# Reading an antibody interface with PqqD

The target is coenzyme PQQ synthesis protein D (PqqD) from Intestinibacter bartlettii, and the binder is an antibody Fv. All structures and binding outcomes here come from computation, not measurement.

Target sequence: MWFNVIMKIKSGYIFRNIADQPMVIPVSDRIADFNGIISLNEAGAFLWRLLEPGAERDELISALLGEYDLSRTDAEKDVDDFIKILSERNVLENQ

Starting design: VH: QVQLQQSRAELARPGASVKMSCKASGYTSTIYYMQWVKQRPGQALEWIGYILMALGIPKNNQKFKDKATLTADKSSSTAYMQLSSLTSDDSAVYYCARTDYRGHYWGQGTTLTVSS VL: DIVLTQSPAILSVTPGDSVSLSCRASQSVSERLHWYQQRSHESPRLLITYATTLASGIPSRFSGNGSGTDFTLNINSVETEDFGMYFCQQLSRGPRTFGGGTKLEIK

This is the structural model for those sequences.
């Protein structure tokens, strides 16, 4: 049986635009488990903001298709690549 | 099971403003775009713009930038469109719609009549 | 703005005929094109997404093809409920313009 996984950013990360560069900065308890500041491109910042309260993979793909002039294949790849980076950095809550 | 319920028909005078609503039901997520579309009688559809409900970020057709203001209240799953400085050319049926991976949904339309 | 030109403007057919409706874009929209049906006095109904994908609940007699600038909606064996207006819409960034429509009417 198929079901959608909701992915959500862990608490303790602050999103900031610094000199027009989107960045994610760990605070509080996250300083110890973080590889430094994550710099995001514009699409990454868009996806990060959607992931903060929680989102499904297909919701993120649909949002990219609505925001940018992308093929479905490119949007799927961009979302999956982004999720992989976030998972490798341990910034997603386990669900 | 998603339904879009639009506000009732409006009768307005030239120069006035109206604000119409589109409420989505059957959902818990706000990660979708609500589109607004104008259709004058016997005419083609005109795209007014959309708003990303989760972030409240609108994108307007430049043709409508001074005419239509799109807003969202994500807590009630309701999108709003305000039309300002009304003229007889604004008399039309206005639809809200969303199309995403869950499906395709159009509201029933709100008729605006602008008469002097 | 991307202009979508639909042809023919009016298509008169007998139930059971198979037809093709054309939508041409003034510049490439890749695959980002939807097809809608609108019966008289009703809201539009999505038929085809992204040029070729049949929307949920739409009969298999409808199909779409094309990419770039030239798109076709096919109706195999027209039924009486299929008469009405058909619109294409492009979804490139910027205004998501609609075509002028093709009226499918009974001969």
């Amino acid at each position: 049986m198929w079901f959608n996984v909701i992915m959500k950013i862990k608490s303790g990360y602050i999103f900031r635009n610094i000199a027009d560069q989107p960045m994610v900065i760990p605070v509080s308890d996250r300083i110890a488990d973080f590889n430094g500041i994550i710099s995001l491109n514009e699409a990454g910042a868009f996806l990060w903001r959607l992931l903060e309260p929680g989102a499904e993979r297909d919701e993120l793909i649909s949002a990219l298709l609505g925001e940018y002039d992308l093929s479905r294949t490119d949007a799927e790849k961009d979302v999956d690549d982004f999720i992989k980076i976030l998972s490798e950095r341990n910034v997603l809550e386990n669900q | 099971q998603v339904q879009l319920q639009q506000s009732r028909a409006e009768l307005a005078r030239p120069g006035a403003s109206v604000k119409m609503s589109c409420k989505a039901s059957g959902y818990t997520s706000t990660i979708y775009y609500m589109q607004w579309v104008k259709q004058r009688p016997g005419q083609a559809l005109e795209w007014i713009g959309y708003i990303l409900m989760a972030l409240g970020i609108p994108k307007n057709n430049q043709k409508f930038k001074d005419k239509a203001t799109l807003t969202a209240d994500k807590s009630s799953s309701t999108a709003y469109m305000q039309l300002s400085s009304l003229t007889s050319d604004d008399s039309a049926v206005y639809y809200c719609a969303r199309t995403d991976y869950r499906g395709h949904y159009w509201g029933q339309g709100t008729t605006l009549t602008v008469s002097s | 703005d991307i202009v979508l030109t639909q042809s023919p403007a009016i298509l008169s057919v007998t139930p059971g005929d198979s037809v093709s409706l054309s939508c041409r874009a003034s510049q490439s929209v890749s695959e980002r094109l939807h097809w809608y049906q609108q019966r008289s006095h009703e809201s539009p109904r999505l038929l085809i997404t992204y040029a070729t994908t049949l929307a949920s609940g739409i009969p298999s007699r409808f199909s779409g093809n094309g990419s770039g600038t030239d798109f076709t909606l096919n109706i195999n064996s027209v039924e009486t409920e299929d008469f009405g207006m058909y619109f294409c819409q492009q979804l490139s960034r910027g205004p998501r313009t609609f075509g002028g429509g093709t009226k499918l009417e009974i001969k």

Binder residues carry H: for the heavy chain or L: for the light chain, and target residues have no prefix. Numbering is sequential along each chain.

The starting design sits across two helical stretches. On the first, H:Leu52 and H:Leu55 cover Phe46, with H:Leu55 also reaching Arg49 and Leu50. H:Ile31 lies between the two, against Leu50, Ala55 and Glu59. The acidic start of the second meets H:Ser29, H:Tyr101 and H:Arg102, while its far end, around Gly66 and Glu67, meets H:Tyr33, H:Tyr50, H:Lys59 and L:Arg96. In the loop beyond, Asp69 forms a salt bridge with L:Arg32.

Each trial changes the reference, meaning the best design so far, which is initially the starting design.

## The heavy-chain loops and their light-chain neighbors

Problem 1. What follows from H:Tyr101His, which puts a smaller ring in CDR-H3?

Solution. The change is predicted to improve binding and enters the reference. Histidine rests against Asp58 and Glu59 as tyrosine does, but the hydrogen bond to Glu56 disappears, as does the salt bridge from H:Arg102 to Glu59. These losses do not explain the gain.

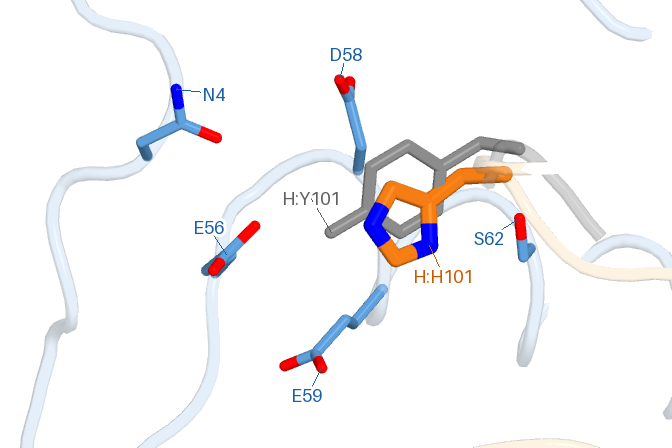
H:Tyr101His near Glu56, Asp58 and Glu59, with the old side chain gray, the new one orange and target residues blue. These views use one predicted model apiece and draw its polar contacts as dashes; the text goes by what most predictions agree on, which may be fewer bonds.

Problem 2. How does the design respond to H:Ala54Leu in CDR-H2?

Solution. It comes out far behind in the prediction. Alanine only grazes Leu50, whereas leucine presses against Leu50 and Pro53. However, the binder shifts and H:Tyr33 loses its packing on Glu67, suggesting that the added bulk does not fit the original pose.

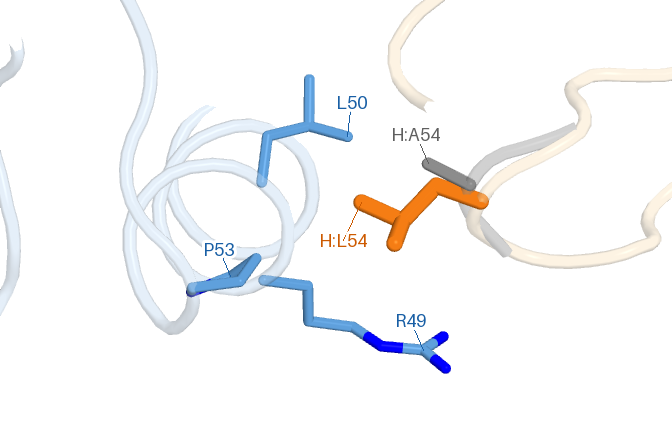
H:Ala54Leu beside Arg49, Leu50 and Pro53.

Problem 3. What happens with H:Leu55Tyr + L:Arg96Lys, in CDR-H2 and CDR-L3?

Solution. The modelled interface deteriorates sharply. Tyrosine keeps leucine's contacts with Arg49 and Leu50 and hydrogen-bonds to the Arg49 backbone, but leaves Phe46. Lysine preserves arginine's charge without its hydrogen bond to the Gly66 backbone. Glu67 gains a salt bridge with H:Lys59 and loses its packing with H:Tyr33. Either change could be responsible.

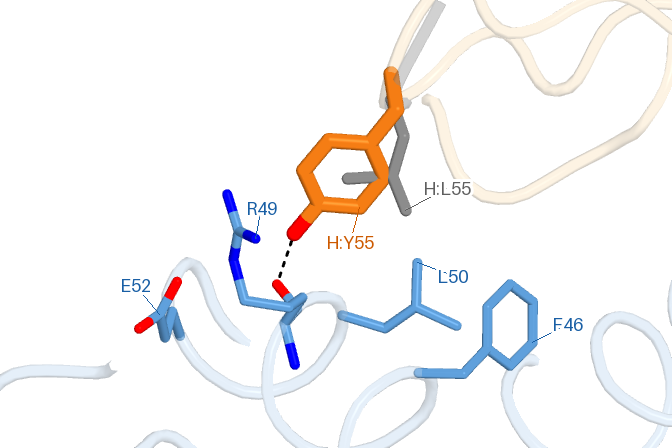
H:Leu55Tyr with Phe46, Arg49 and Leu50.

Problem 4. How does H:Ile31His + L:Tyr50Gly, in CDR-H1 and CDR-L2, compare with the reference?

Solution. It is far inferior by the score. Isoleucine's packing on Leu50, Ala55 and Glu59 gives way to faint histidine contacts with Arg49 and Glu52, and glycine drops tyrosine's light touch on Leu65. The pose moves, bringing H:Leu52 onto Leu50 and taking H:Tyr33 off Ala63 and Gly66. A polar ring may suit isoleucine's largely nonpolar site poorly, though the pair leaves the cause uncertain.

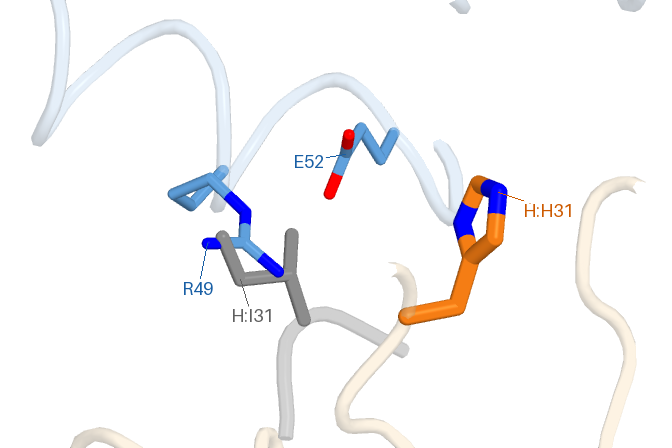
H:Ile31His near Arg49 and Glu52, with the old binder laid onto the new pose.

Problem 5. Within CDR-H1, what is the effect of H:Ser29Tyr + H:Tyr33Lys?

Solution. The calculation strongly disfavors the pair and cannot place the binder reliably. In the reference, H:Ser29 hydrogen-bonds to Glu59, while H:Tyr33 lies over Ala63, Gly66 and Glu67 and hydrogen-bonds to Ala63 and Glu67. A flexible, charged lysine plausibly makes a poor substitute for that flat ring, but bulk at H:29 may also matter.

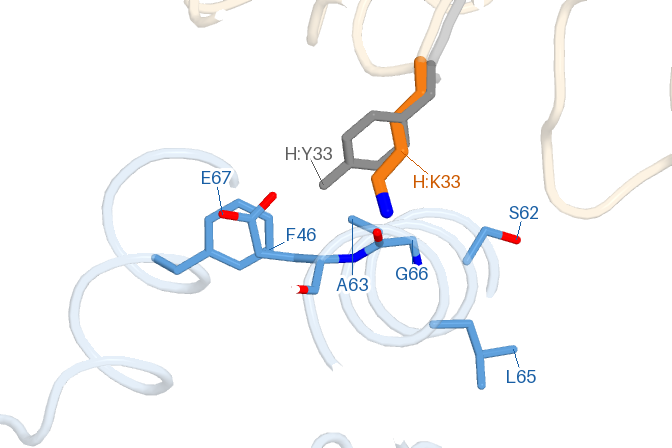
H:Tyr33Lys laid onto the reference pose, near Ala63, Gly66 and Glu67.

Problem 6. H:Arg102Tyr + L:Arg93Trp turns an arginine in each CDR3 into an aromatic residue. What results?

Solution. Binding is predicted to be greatly impaired. The arginines only brush Glu56 and Asp69, respectively, and the variant has no dependable pose for comparison. Removing two positive charges near an acidic surface may be costly, or the rings may be hard to accommodate.

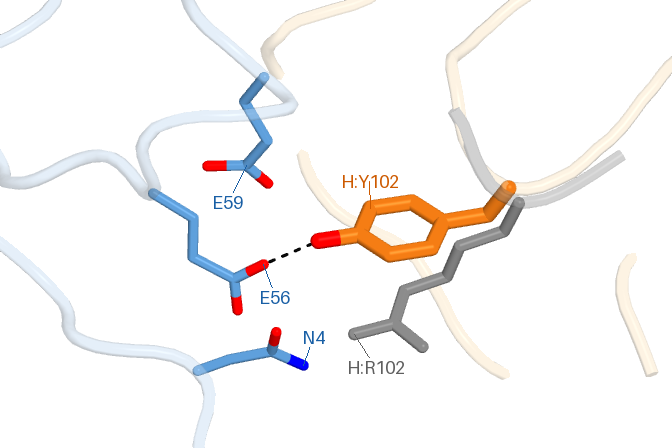
H:Arg102Tyr with Asn4, Glu56 and Glu59.

## CDR-H3 and the acidic helix

Problem 7. Where does H:His101Phe, with its nonpolar ring, leave the design?

Solution. It is about level by the score, so the reference keeps histidine. Phenylalanine lies against the same Asp58 and Glu59, and its backbone adds a hydrogen bond to Ser62. Histidine's ring nitrogens therefore seem dispensable here.

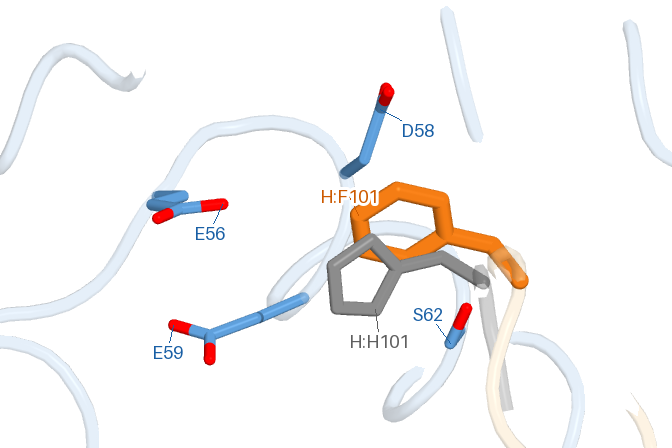
H:His101Phe beside Asp58, Glu59 and Ser62.

Problem 8. What about changing both flanking residues, with H:Asp100His + H:Arg102Asn?

Solution. This variant comes out behind in the prediction. At H:100, histidine turns a marginal contact with Ser62 into packing and a hydrogen bond, while at H:102 a faint contact moves from Glu56 to Asp58. H:His101 trades Glu59 for Ile61, H:Leu55 leaves Arg49, and H:Lys59 pairs with Glu67. The lost packing or the missing arginine may outweigh the new bonds.

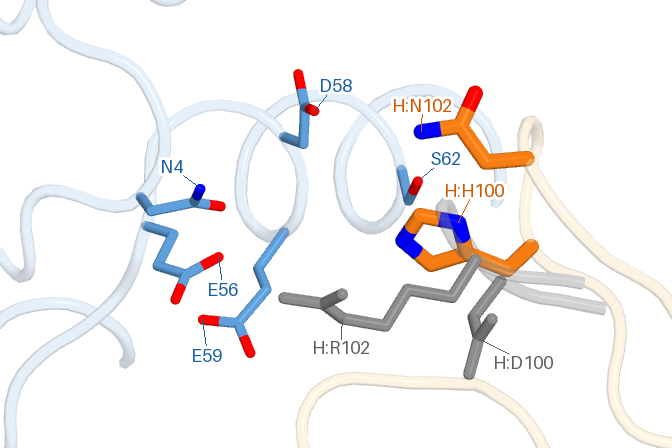
H:Asp100His + H:Arg102Asn near Glu56, Asp58, Glu59 and Ser62.

## The Asp69 loop and the region between the helices

Problem 9. How does L:Tyr50Ile + L:Ser92Arg fare, in CDR-L2 and CDR-L3?

Solution. It is heavily disfavored by the calculation. Arginine replaces serine's hydrogen bond to Asp69 with a salt bridge, and isoleucine loses tyrosine's slight contact with Leu65. Meanwhile, L:Arg32 gives up its packing on Asp69 and its hydrogen bond to the Tyr68 backbone, and H:Tyr33 no longer rests on Glu67. The new salt bridge apparently cannot offset these disturbances.

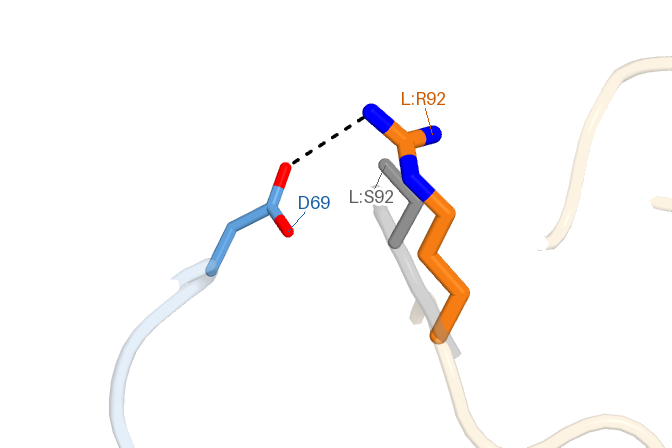
L:Ser92Arg next to Asp69.

Problem 10. What does H:Ile31Phe, an exchange of hydrophobic side chains in CDR-H1, do?

Solution. The design falls far behind in the prediction. Isoleucine fits against Leu50, Ala55 and Glu59, whereas phenylalanine yields no trustworthy pose. Together with the earlier histidine variant, this suggests that the site needs a compact aliphatic shape and has little room for a ring.

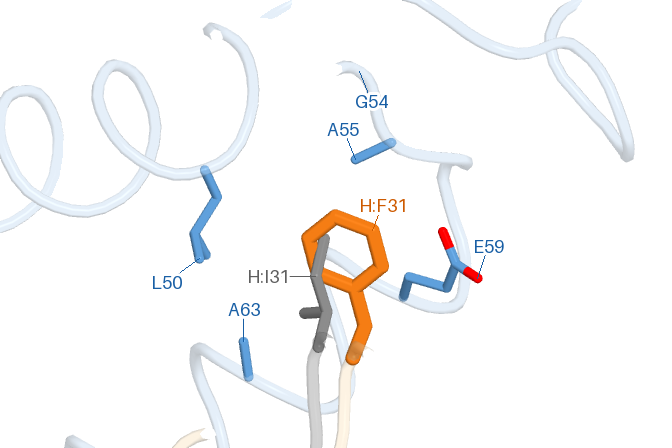
H:Ile31Phe among Leu50, Ala55, Glu59 and Ala63.

Problem 11. What comes of H:Tyr27Asp + L:Ser92Gly, in CDR-H1 and CDR-L3?

Solution. The modelled interface deteriorates greatly. Tyrosine's hydrogen bond to Glu59 vanishes, and aspartate finds no lasting partner, perhaps because like charges repel. Glycine lacks serine's hydroxyl and only skims Asp69. Again L:Arg32 loses its Tyr68 backbone bond and Asp69 packing, and H:Tyr33 its Glu67 packing. The repetition hints that L:Ser92 helps seat this loop, although neither trial isolates it.

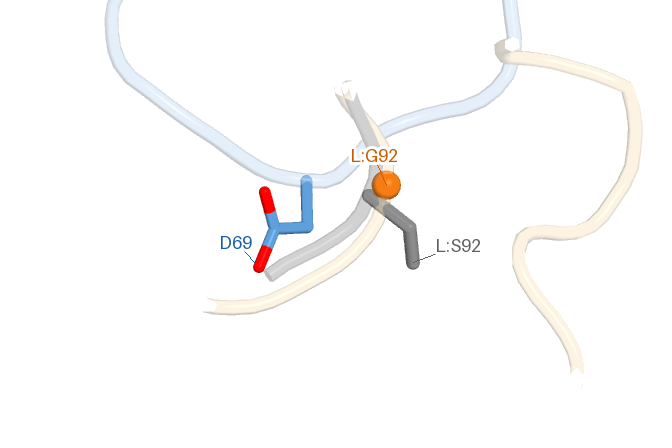
L:Ser92Gly next to Asp69.

Problem 12. How does the combination H:Ala54Leu + L:Ser92Thr perform?

Solution. By the score, it is much inferior. Leucine again extends alanine's slight contact into packing on Leu50 and Pro53, and again the pose shifts. Threonine has a hydroxyl but does not retain serine's bond to Asp69, and H:Tyr33 loses its bond to the Glu67 backbone. Since H:Ala54Leu alone carries a large penalty, threonine's share is unknown.

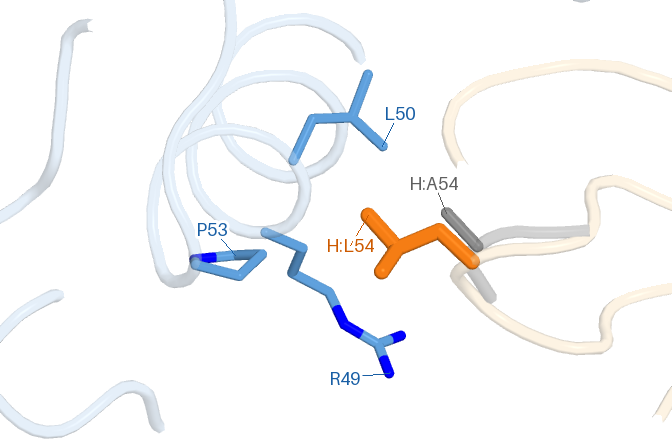
H:Ala54Leu with Arg49, Leu50 and Pro53.

Problem 13. H:Ser29Lys adds a positive charge to CDR-H1. What is the consequence?

Solution. The change is predicted to impair binding. Serine's hydrogen bond to Glu59 is exchanged for a salt bridge with Glu56 in the adjoining loop. A short side chain bonded to the helix may be worth more than a long, flexible one that must be immobilized to pair.

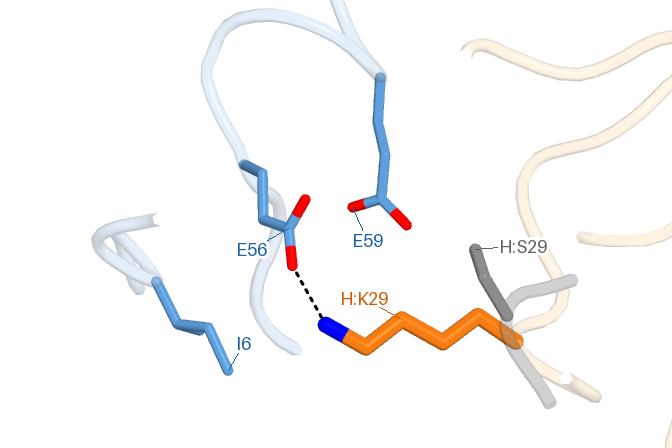
H:Ser29Lys near Ile6, Glu56 and Glu59.

## The surface around Gly66 and Phe46

Problem 14. What happens when H:Tyr50Met removes a ring from CDR-H2?

Solution. The prediction is essentially unchanged, and tyrosine stays. Methionine cannot supply tyrosine's hydrogen bond to the Gly66 backbone and scarcely reaches that residue, while H:Tyr33 loses its bond to the Ala63 backbone. New contacts may compensate: H:Lys59 packs and forms a salt bridge with Glu67, and the H:His101 backbone bonds to Ser62.

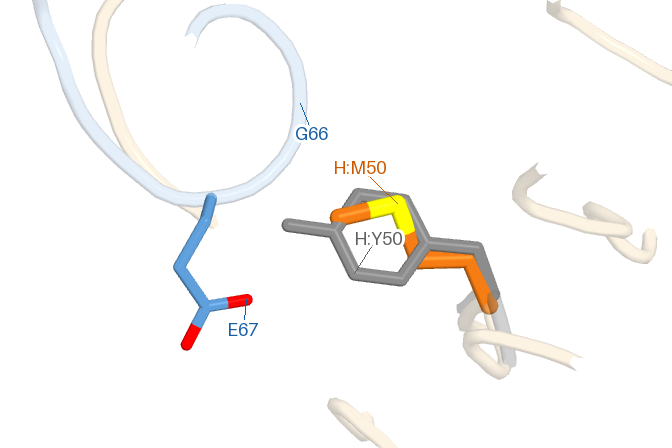
H:Tyr50Met beside Gly66 and Glu67.

Problem 15. H:Tyr33Phe + L:Glu31Asp trims a side chain in each CDR1. How does it compare?

Solution. The pair is favored by the calculation, and both changes join the reference. Phenylalanine keeps the packing on Ala63, Gly66 and Glu67 without tyrosine's hydrogen bonds, and the shorter aspartate loses glutamate's contact with Ser71. H:Tyr50 redirects its hydrogen bond from the Gly66 backbone to Glu67, and the H:His101 backbone bonds to Ser62. The ring seems to be what matters at H:33, though neither change can take sole credit.

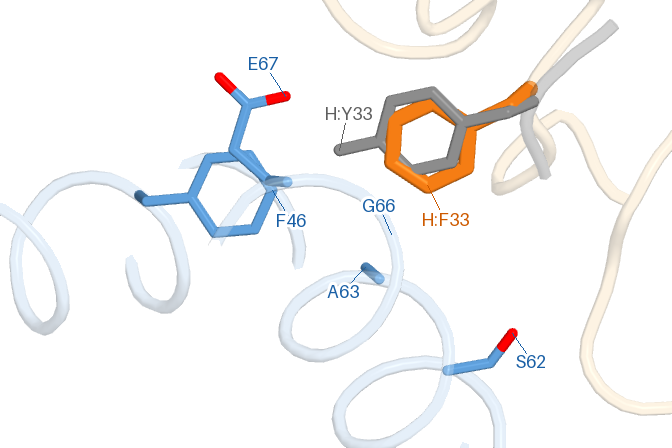
H:Tyr33Phe with Ala63, Gly66 and Glu67.

Problem 16. What does H:Leu55Tyr do on its own?

Solution. It is predicted to impair binding severely. Like leucine, tyrosine contacts Phe46, Arg49 and Leu50, and it adds a hydrogen bond to the Phe46 backbone, so the contacts offer no clear explanation. Both trials with this change are consistent with the patch preferring a smaller aliphatic side chain.

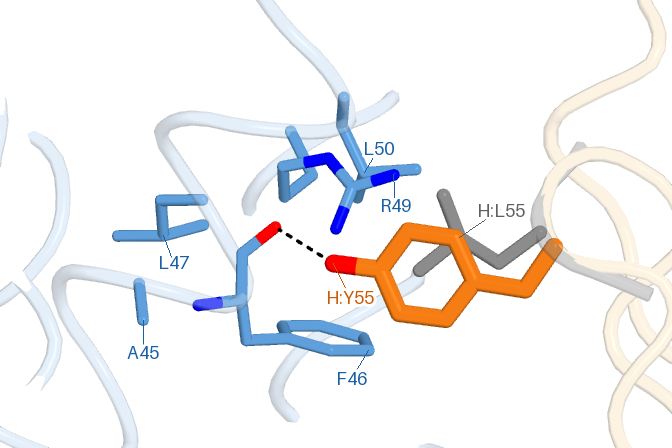
H:Leu55Tyr beside Phe46, Arg49 and Leu50.

Problem 17. What follows from replacing a CDR-H2 proline, with H:Pro58Ile?

Solution. The design comes out ahead in the prediction and becomes the reference. Neither residue makes sustained contact with the target, but neighboring H:Ile57 now settles against Phe46. Removing proline's backbone constraint may let the loop bring that neighbor into reach.

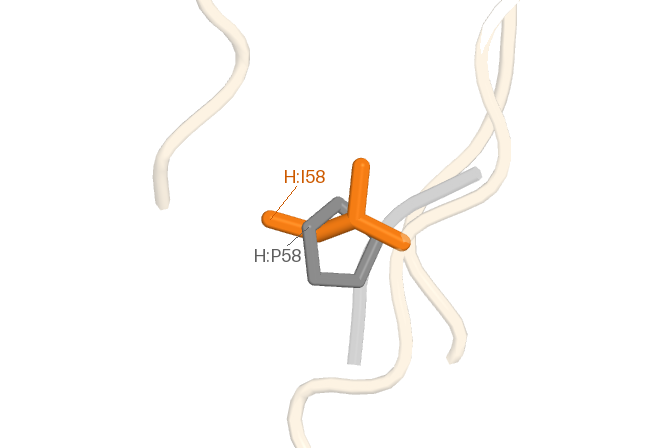
H:Pro58Ile, with no target residue close enough to be drawn.

## The interface as a whole

The best design overall is H:Tyr33Phe + H:Pro58Ile + H:Tyr101His + L:Glu31Asp. It is far superior to the starting design by the score, and its interface is predicted with confidence.

Final design: VH: QVQLQQSRAELARPGASVKMSCKASGYTSTIYFMQWVKQRPGQALEWIGYILMALGIIKNNQKFKDKATLTADKSSSTAYMQLSSLTSDDSAVYYCARTDHRGHYWGQGTTLTVSS VL: DIVLTQSPAILSVTPGDSVSLSCRASQSVSDRLHWYQQRSHESPRLLITYATTLASGIPSRFSGNGSGTDFTLNINSVETEDFGMYFCQQLSRGPRTFGGGTKLEIK

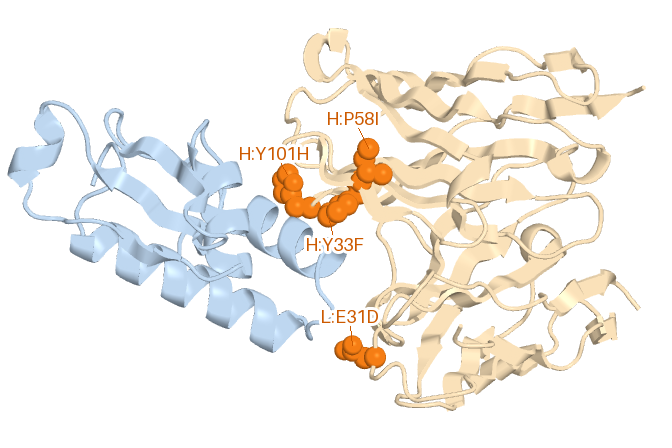
The final complex, with the target pale blue, the binder pale orange and side chains that differ from the start as orange spheres.

On the patch formed by Phe46, Arg49 and Leu50, the predictions favor aliphatic side chains: H:Leu52, H:Leu55 and H:Ile57, with a small alanine at H:54 and isoleucine over proline at H:58. Between the helices they favor H:Ile31. Along the second helix, they favor a short hydrogen-bonding residue at H:29, histidine or phenylalanine at H:101, and an aromatic ring at H:33 over Ala63, Gly66 and Glu67. Tyrosine and methionine perform similarly at H:50, at least alongside H:Tyr33.

The favored light chain supplies polar contacts, with L:Arg32 and L:Ser92 holding the Asp69 loop and L:Arg96 bonding to the Gly66 backbone.

The predictions argue against rings at H:31 and H:55, leucine at H:54 and lysine at H:29. Replacing L:Ser92 or the CDR3 arginines also looks risky, although that evidence comes only from paired changes. On this target, they tend to favor preserving a close fit over adding a hydrogen bond or salt bridge with a larger side chain.